Q: The target is a DUF4143 domain-containing protein, possibly just one domain of it: MPKIYINDSGLASNLVSFSSDTGKFMENLVFLELKKKELAGISEVYYWKDYQSKEIDFVVREDLRIKQLIQVTHANARDEIEKREIKTLLKASKELACKNLLVITWDYEDEESTEGKKIKFIPL

The starting binder is a nanobody: QVQLVESGGGVVQAGGSLRLSCAASGSTFSIIVWAWYRQAPGNVRRLVAAIGSTTGATNYEDSVRGRFTISRDNAENTVSLQMNSLKPEDTAIYYCNVLFTRDNDPILGVSWGQGTQVTVSS

Folding the sequences together gives this model.
Amino acid sequence: MPKIYINDSGLASNLVSFSSDTGKFMENLVFLELKKKELAGISEVYYWKDYQSKEIDFVVREDLRIKQLIQVTHANARDEIEKREIKTLLKASKELACKNLLVITWDYEDEESTEGKKIKFIPL
Amino acid sequence: QVQLVESGGGVVQAGGSLRLSCAASGSTFSIIVWAWYRQAPGNVRRLVAAIGSTTGATNYEDSVRGRFTISRDNAENTVSLQMNSLKPEDTAIYYCNVLFTRDNDPILGVSWGQGTQVTVSS
Repeated sequence: MPKIYINDSGLASNLVSFSSDTGKFMENLVFLELKKKELAGISEVYYWKDYQSKEIDFVVREDLRIKQLIQVTHANARDEIEKREIKTLLKASKELACKNLLVITWDYEDEESTEGKKIKFIPL
Repeated sequence: QVQLVESGGGVVQAGGSLRLSCAASGSTFSIIVWAWYRQAPGNVRRLVAAIGSTTGATNYEDSVRGRFTISRDNAENTVSLQMNSLKPEDTAIYYCNVLFTRDNDPILGVSWGQGTQVTVSS
């Protein structure tokens, strides 16, 4: 299913009320913040999918390098984050040569090392 | 899918030169960034040089700056790496890499070449 993003934060809030999908709300807020930086000429935002349809929500490019990989998930604790989210992040890290790995959560903050790579968990 | 074909590797004496080339082919795509990476035995793959397809802006690893020159030909969908004043520590497998998008979709693609061996003897 294609991702749909809203460029107006007020409209995004109304859409969450209608859909009751907090995960889509979180993704839209992150997208709007990344787009602000893109419009300011600081970075560019992309999506990433492997051929098995595994996805990274956002890929941030700054100049000639992939600066950050971002997963967005509605989670309040580590065990609410699916193992495949982390595995996909590690796969993308290798393929895109990017070690700056971020998982944006609802209410969970931590940092862990897996396969020699640091993953940060930061609340929205 | 974008396929990458590298050429130009080989064995050369220290102080010598080699020119690597890489051609991209496949379905409709727009290349954003060309890059060369290298991997020495027992080490991780590291960026050597990159060039933006549209702007021509370049970036080089410190150890190769002034000795290596990356260039691209947008009409031929190729990138080259001119490697001068080669040192034994430049010995590695060199990989061509592209970041691209398909059509007007911001879905990022990446492709890697098979790698080409460069060996610099003392």

Where do they meet?

A: Numbering sequentially along each chain, the binder's CDR3 runs beside a target strand, where binder P106 and L108 form backbone hydrogen bonds with target Y47. Binder side chains rest against target Y46, V59, R61, L64 and I66, and against E95, L96 and A97 at the end of a helix. All structures and effects on binding here come from prediction, not from laboratory tests.

Q: In the model, does I to Q at binder position 32 tighten or loosen the complex?

A: Neither; the modelled complex is about as stable. In CDR1, I32 lies against target Y46 and R61, whereas glutamine only grazes them. That packing seems dispensable at this stage, and the starting design stays.

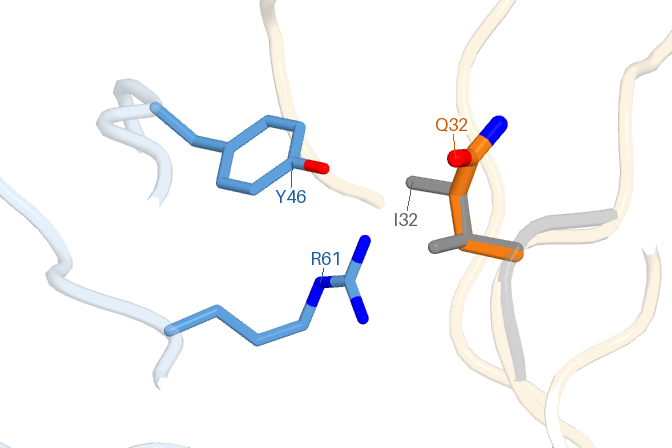
I to Q at position 32 beside target Y46 and R61, with the old side chain gray, the new one orange and target residues blue. Here and below, any dashes link polar atoms that lie close in one sampled model; the text follows the consensus of the predictions, so the two can differ.

Q: If G were swapped to R at position 109, would binding suffer?

A: No, predicted binding improves. Neither residue makes a lasting target contact from this CDR3 position, so the contacts don't explain the gain. Replacing flexible glycine may steady the loop. This mutant becomes the best design so far.

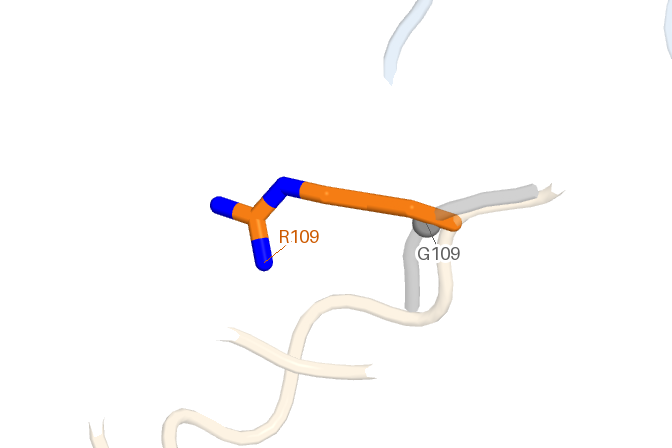
G to R at position 109, with no target residue near enough to draw.

Q: How would you characterise the impact of P to L at position 106 on the bound state?

A: The computed bound state is about as stable. Both residues lean on target Y47 and keep the backbone hydrogen bond to it. Elsewhere, binder L108 gains target I66, while binder I32, Y37 and V110 lose target Y46, A97 and L96 respectively. Proline stays in CDR3.

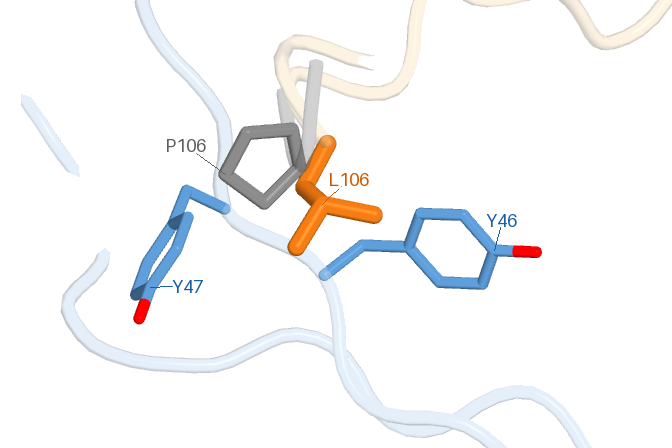
P to L at position 106, with target Y46 and Y47.

Q: Could A to V at position 50 cost the binder some of its grip?

A: Yes, the predicted grip loosens sharply. A50 in CDR2 sits against target L64, and with valine the binder cannot be placed reliably. The branched side chain may be too bulky for a space that fits a methyl group. Alanine is kept.

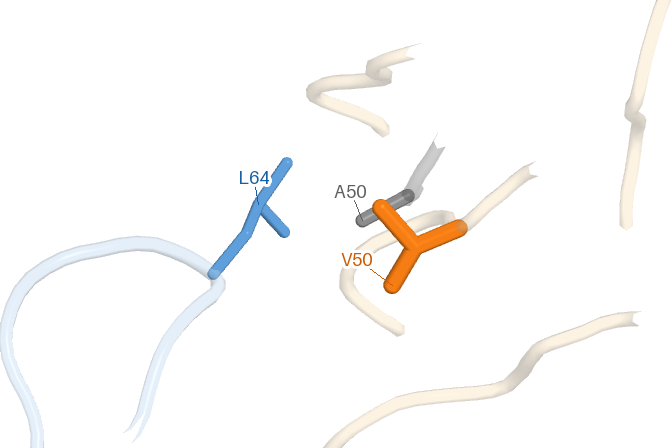
A to V at position 50, with target L64.

Q: Does L to M at position 108 tighten or loosen the modelled complex?

A: It tightens the modelled complex. In the best design so far, this CDR3 leucine touches target Y46. Methionine does too, keeps the backbone bond to target Y47, and reaches target V59, as leucine does in the starting design. Its flexible, unbranched chain may fit this hydrophobic patch better. The swap is carried forward.

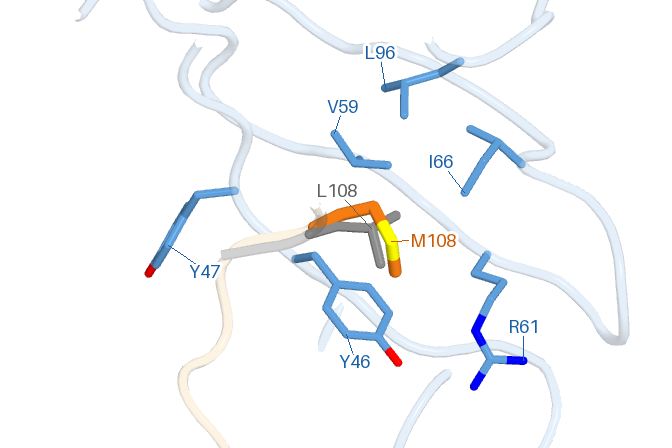
L to M at position 108, with target Y46, Y47, V59, R61, I66 and L96.

Q: With R109 and M108 in place, would binding suffer from I to Q at position 32?

A: Yes, binding is predicted to suffer. Isoleucine now rests on target R61 alone, and glutamine trades that packing for a hydrogen bond to it. The bond may not repay the cost of shedding water. Since the same swap is neutral in the starting design, its effect seems to depend on context. Isoleucine stays.

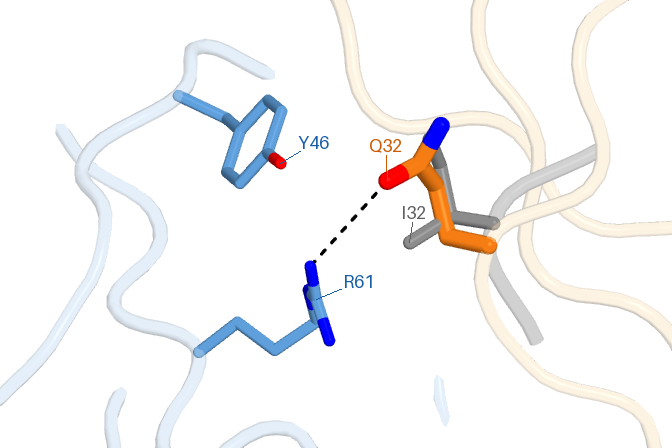
I to Q at position 32, with target Y46 and R61.

Q: What does A to K at position 57 do to the bound state?

A: Its predicted stability is essentially unaltered. This CDR2 alanine just brushes target L64, while lysine lies against target D63 and forms a salt bridge with it. Water competes for charged groups, which may explain why the pairing brings no clear gain. The swap is dropped.

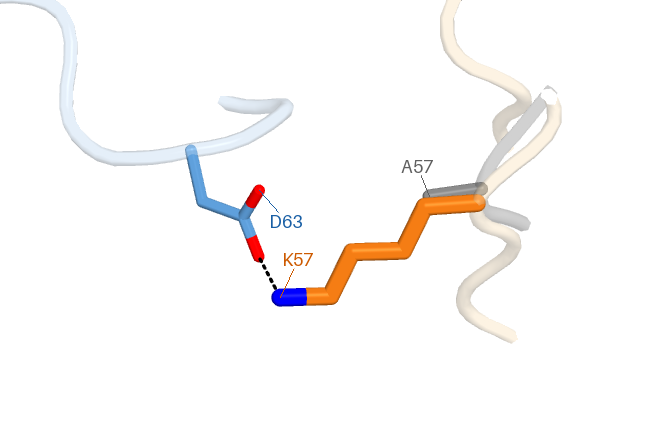
A to K at position 57, with target D63.

Q: Could L to V at position 99 cost the binder some grip?

A: Yes, the computed grip is far looser. L99 in CDR3 presses against target I66, and the valine mutant has no trustworthy bound structure. Valine is also hydrophobic but shorter, so it may fail to span the gap. Leucine remains.

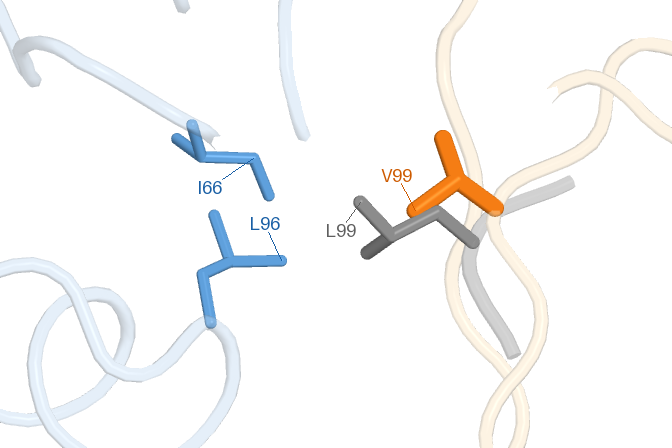
L to V at position 99, with target I66 and L96.

Q: Does I to V at position 51 tighten or loosen the complex?

A: Neither; the modelled complex holds about as well. Both residues make only glancing contact with target L64 from CDR2, so trimming the side chain probably removes little from the interface. Isoleucine is retained.

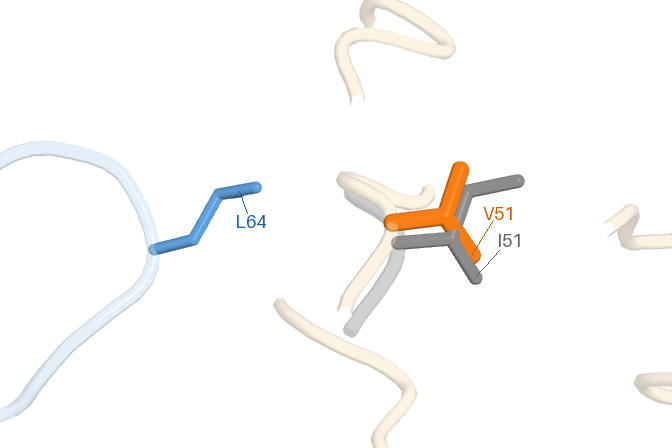
I to V at position 51, with target L64.

Q: If I were swapped to L at position 32, would binding suffer?

A: No, it is expected to hold steady. Leucine keeps isoleucine's contact with target R61 and adds target Y46, without a clear benefit. Another hydrophobic shape appears acceptable here, but the best design so far keeps I32.

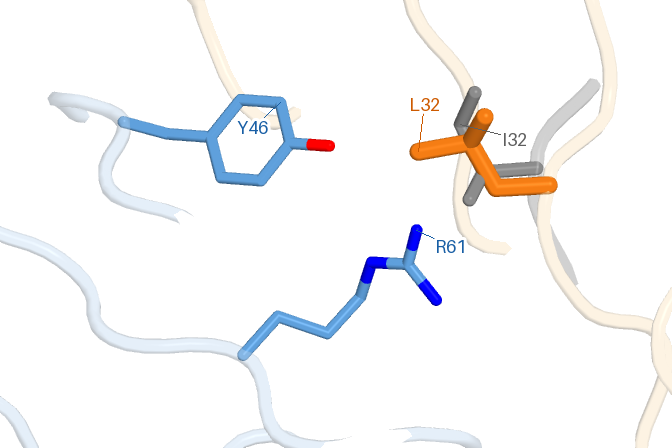
I to L at position 32, with target Y46 and R61.

Q: How would you characterise the impact of V to A at position 110?

A: The predicted bound state is greatly stabilised. Alanine keeps valine's packing against target E95 and L96, and its backbone gains a hydrogen bond to E95. Nearby, binder I107 picks up target Y47 and W48, and binder R109 also meets W48. The smaller side chain plausibly lets CDR3 settle closer. This mutant is now the best design so far.

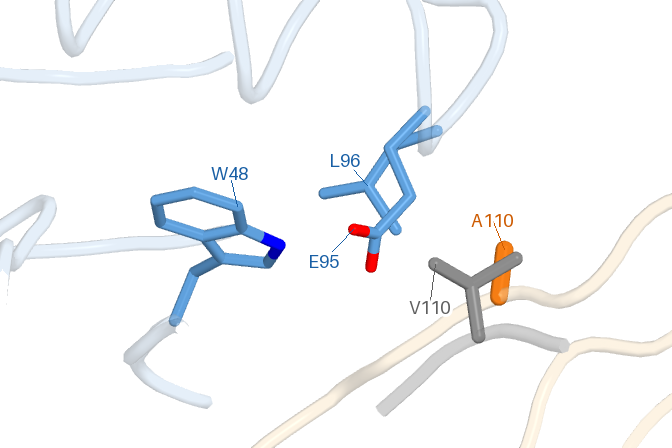
V to A at position 110, with target W48, E95 and L96.

Q: Could I to L at position 51 weaken the binder's grip?

A: No, the modelled grip stays much as before. Leucine, like isoleucine, only skims target L64, so moving the branch point probably matters little. The swap is not kept.

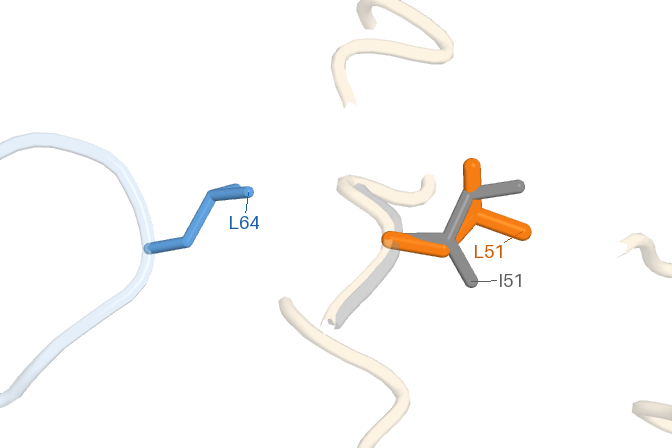
I to L at position 51, with target L64.

Q: Does L to Q at position 99 tighten or loosen the complex?

A: It loosens the predicted complex. Glutamine still touches target I66 and adds a hydrogen bond to the backbone of target L64, while binder M108 gains I66. However, binder I32 loses target R61, and binder R109 loses both target W48 and a hydrogen bond to the backbone of target K49. A polar amide may suit this greasy spot poorly and shift the loop. Leucine stays.

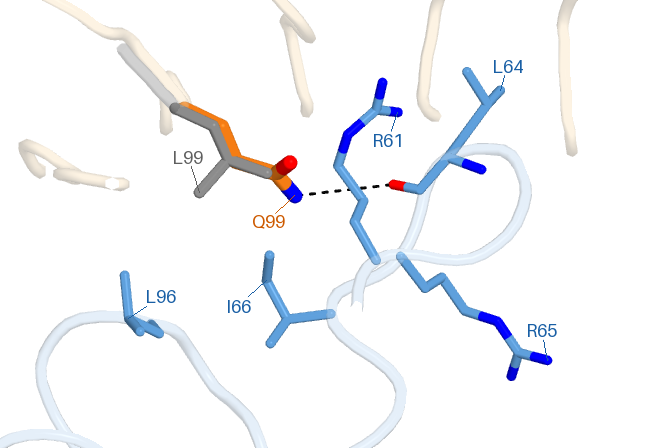
L to Q at position 99, with target R61, L64, R65, I66 and L96.

Q: Would binding suffer with T to S at position 58?

A: No, computed binding holds steady. Either CDR2 residue scarcely reaches target L64, suggesting that threonine's extra methyl group does little there. The design keeps threonine.

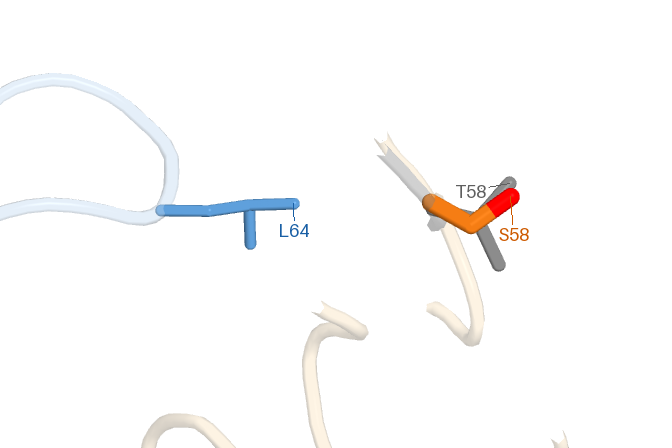
T to S at position 58, with target L64.

Q: How does I to F at position 51 affect the bound state?

A: Its modelled stability is about the same. The aromatic residue has no more hold on target L64 than isoleucine does, and binder Q1 loses its contact with target Y51 at no evident cost. The swap is left out.

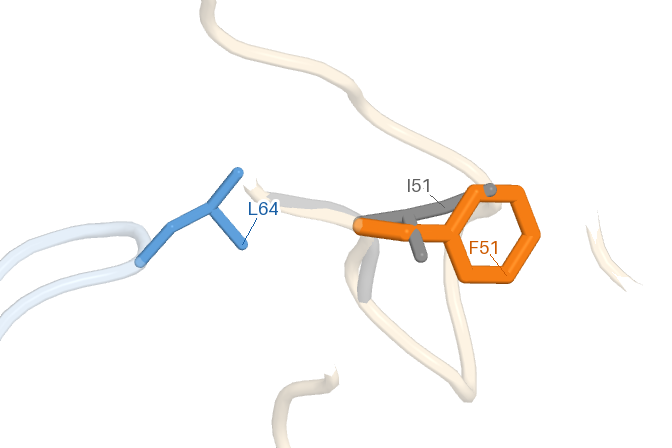
I to F at position 51, with target L64.

Q: Which design comes out best overall?

A: The one combining L to M at position 108, G to R at position 109 and V to A at position 110. It is predicted to bind far better than the start, with a confidently modelled interface.

Its sequence is: QVQLVESGGGVVQAGGSLRLSCAASGSTFSIIVWAWYRQAPGNVRRLVAAIGSTTGATNYEDSVRGRFTISRDNAENTVSLQMNSLKPEDTAIYYCNVLFTRDNDPIMRASWGQGTQVTVSS

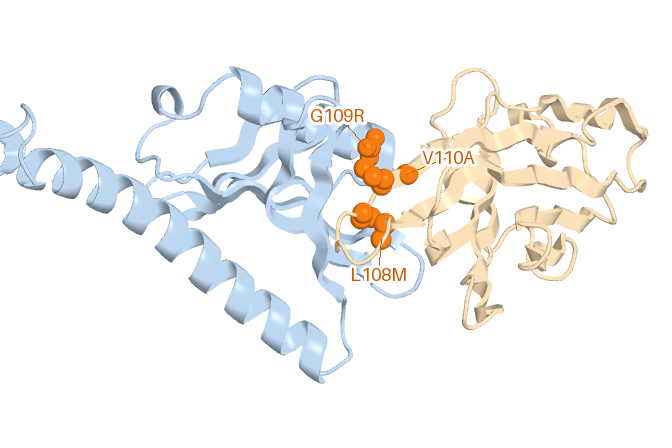
The whole final complex, with the target pale blue, the binder pale orange and the side chains that differ from the start as orange spheres.

Q: So what does this target want from a binder?

A: The predictions favor a CDR3 fitted closely between the target's strand and helix. Binder positions 106 and 108 bond to target Y47 through the backbone, with methionine preferred over leucine at 108, against target Y46 and V59. Small alanine suits position 110, beside target E95 and L96. Arginine suits 109: in the final model it lies against target W48 and Y51, bonds to the K49 backbone and forms a salt bridge with E95, although its benefit appears before those contacts do.

Around that loop, the predictions favor alanine at binder position 50 against target L64, leucine at 99 against target I66, and isoleucine or leucine at 32 against target R61. Binder V33, Y37, L47, T101 and W112 also make contact, but no swap tests them.

They argue against extra bulk at 50, a shorter or polar residue at 99, and glutamine at 32 once CDR3 has changed. The swaps at 51, 57, 58 and 106 make little difference, and a new hydrogen bond or salt bridge does not by itself ensure better predicted binding.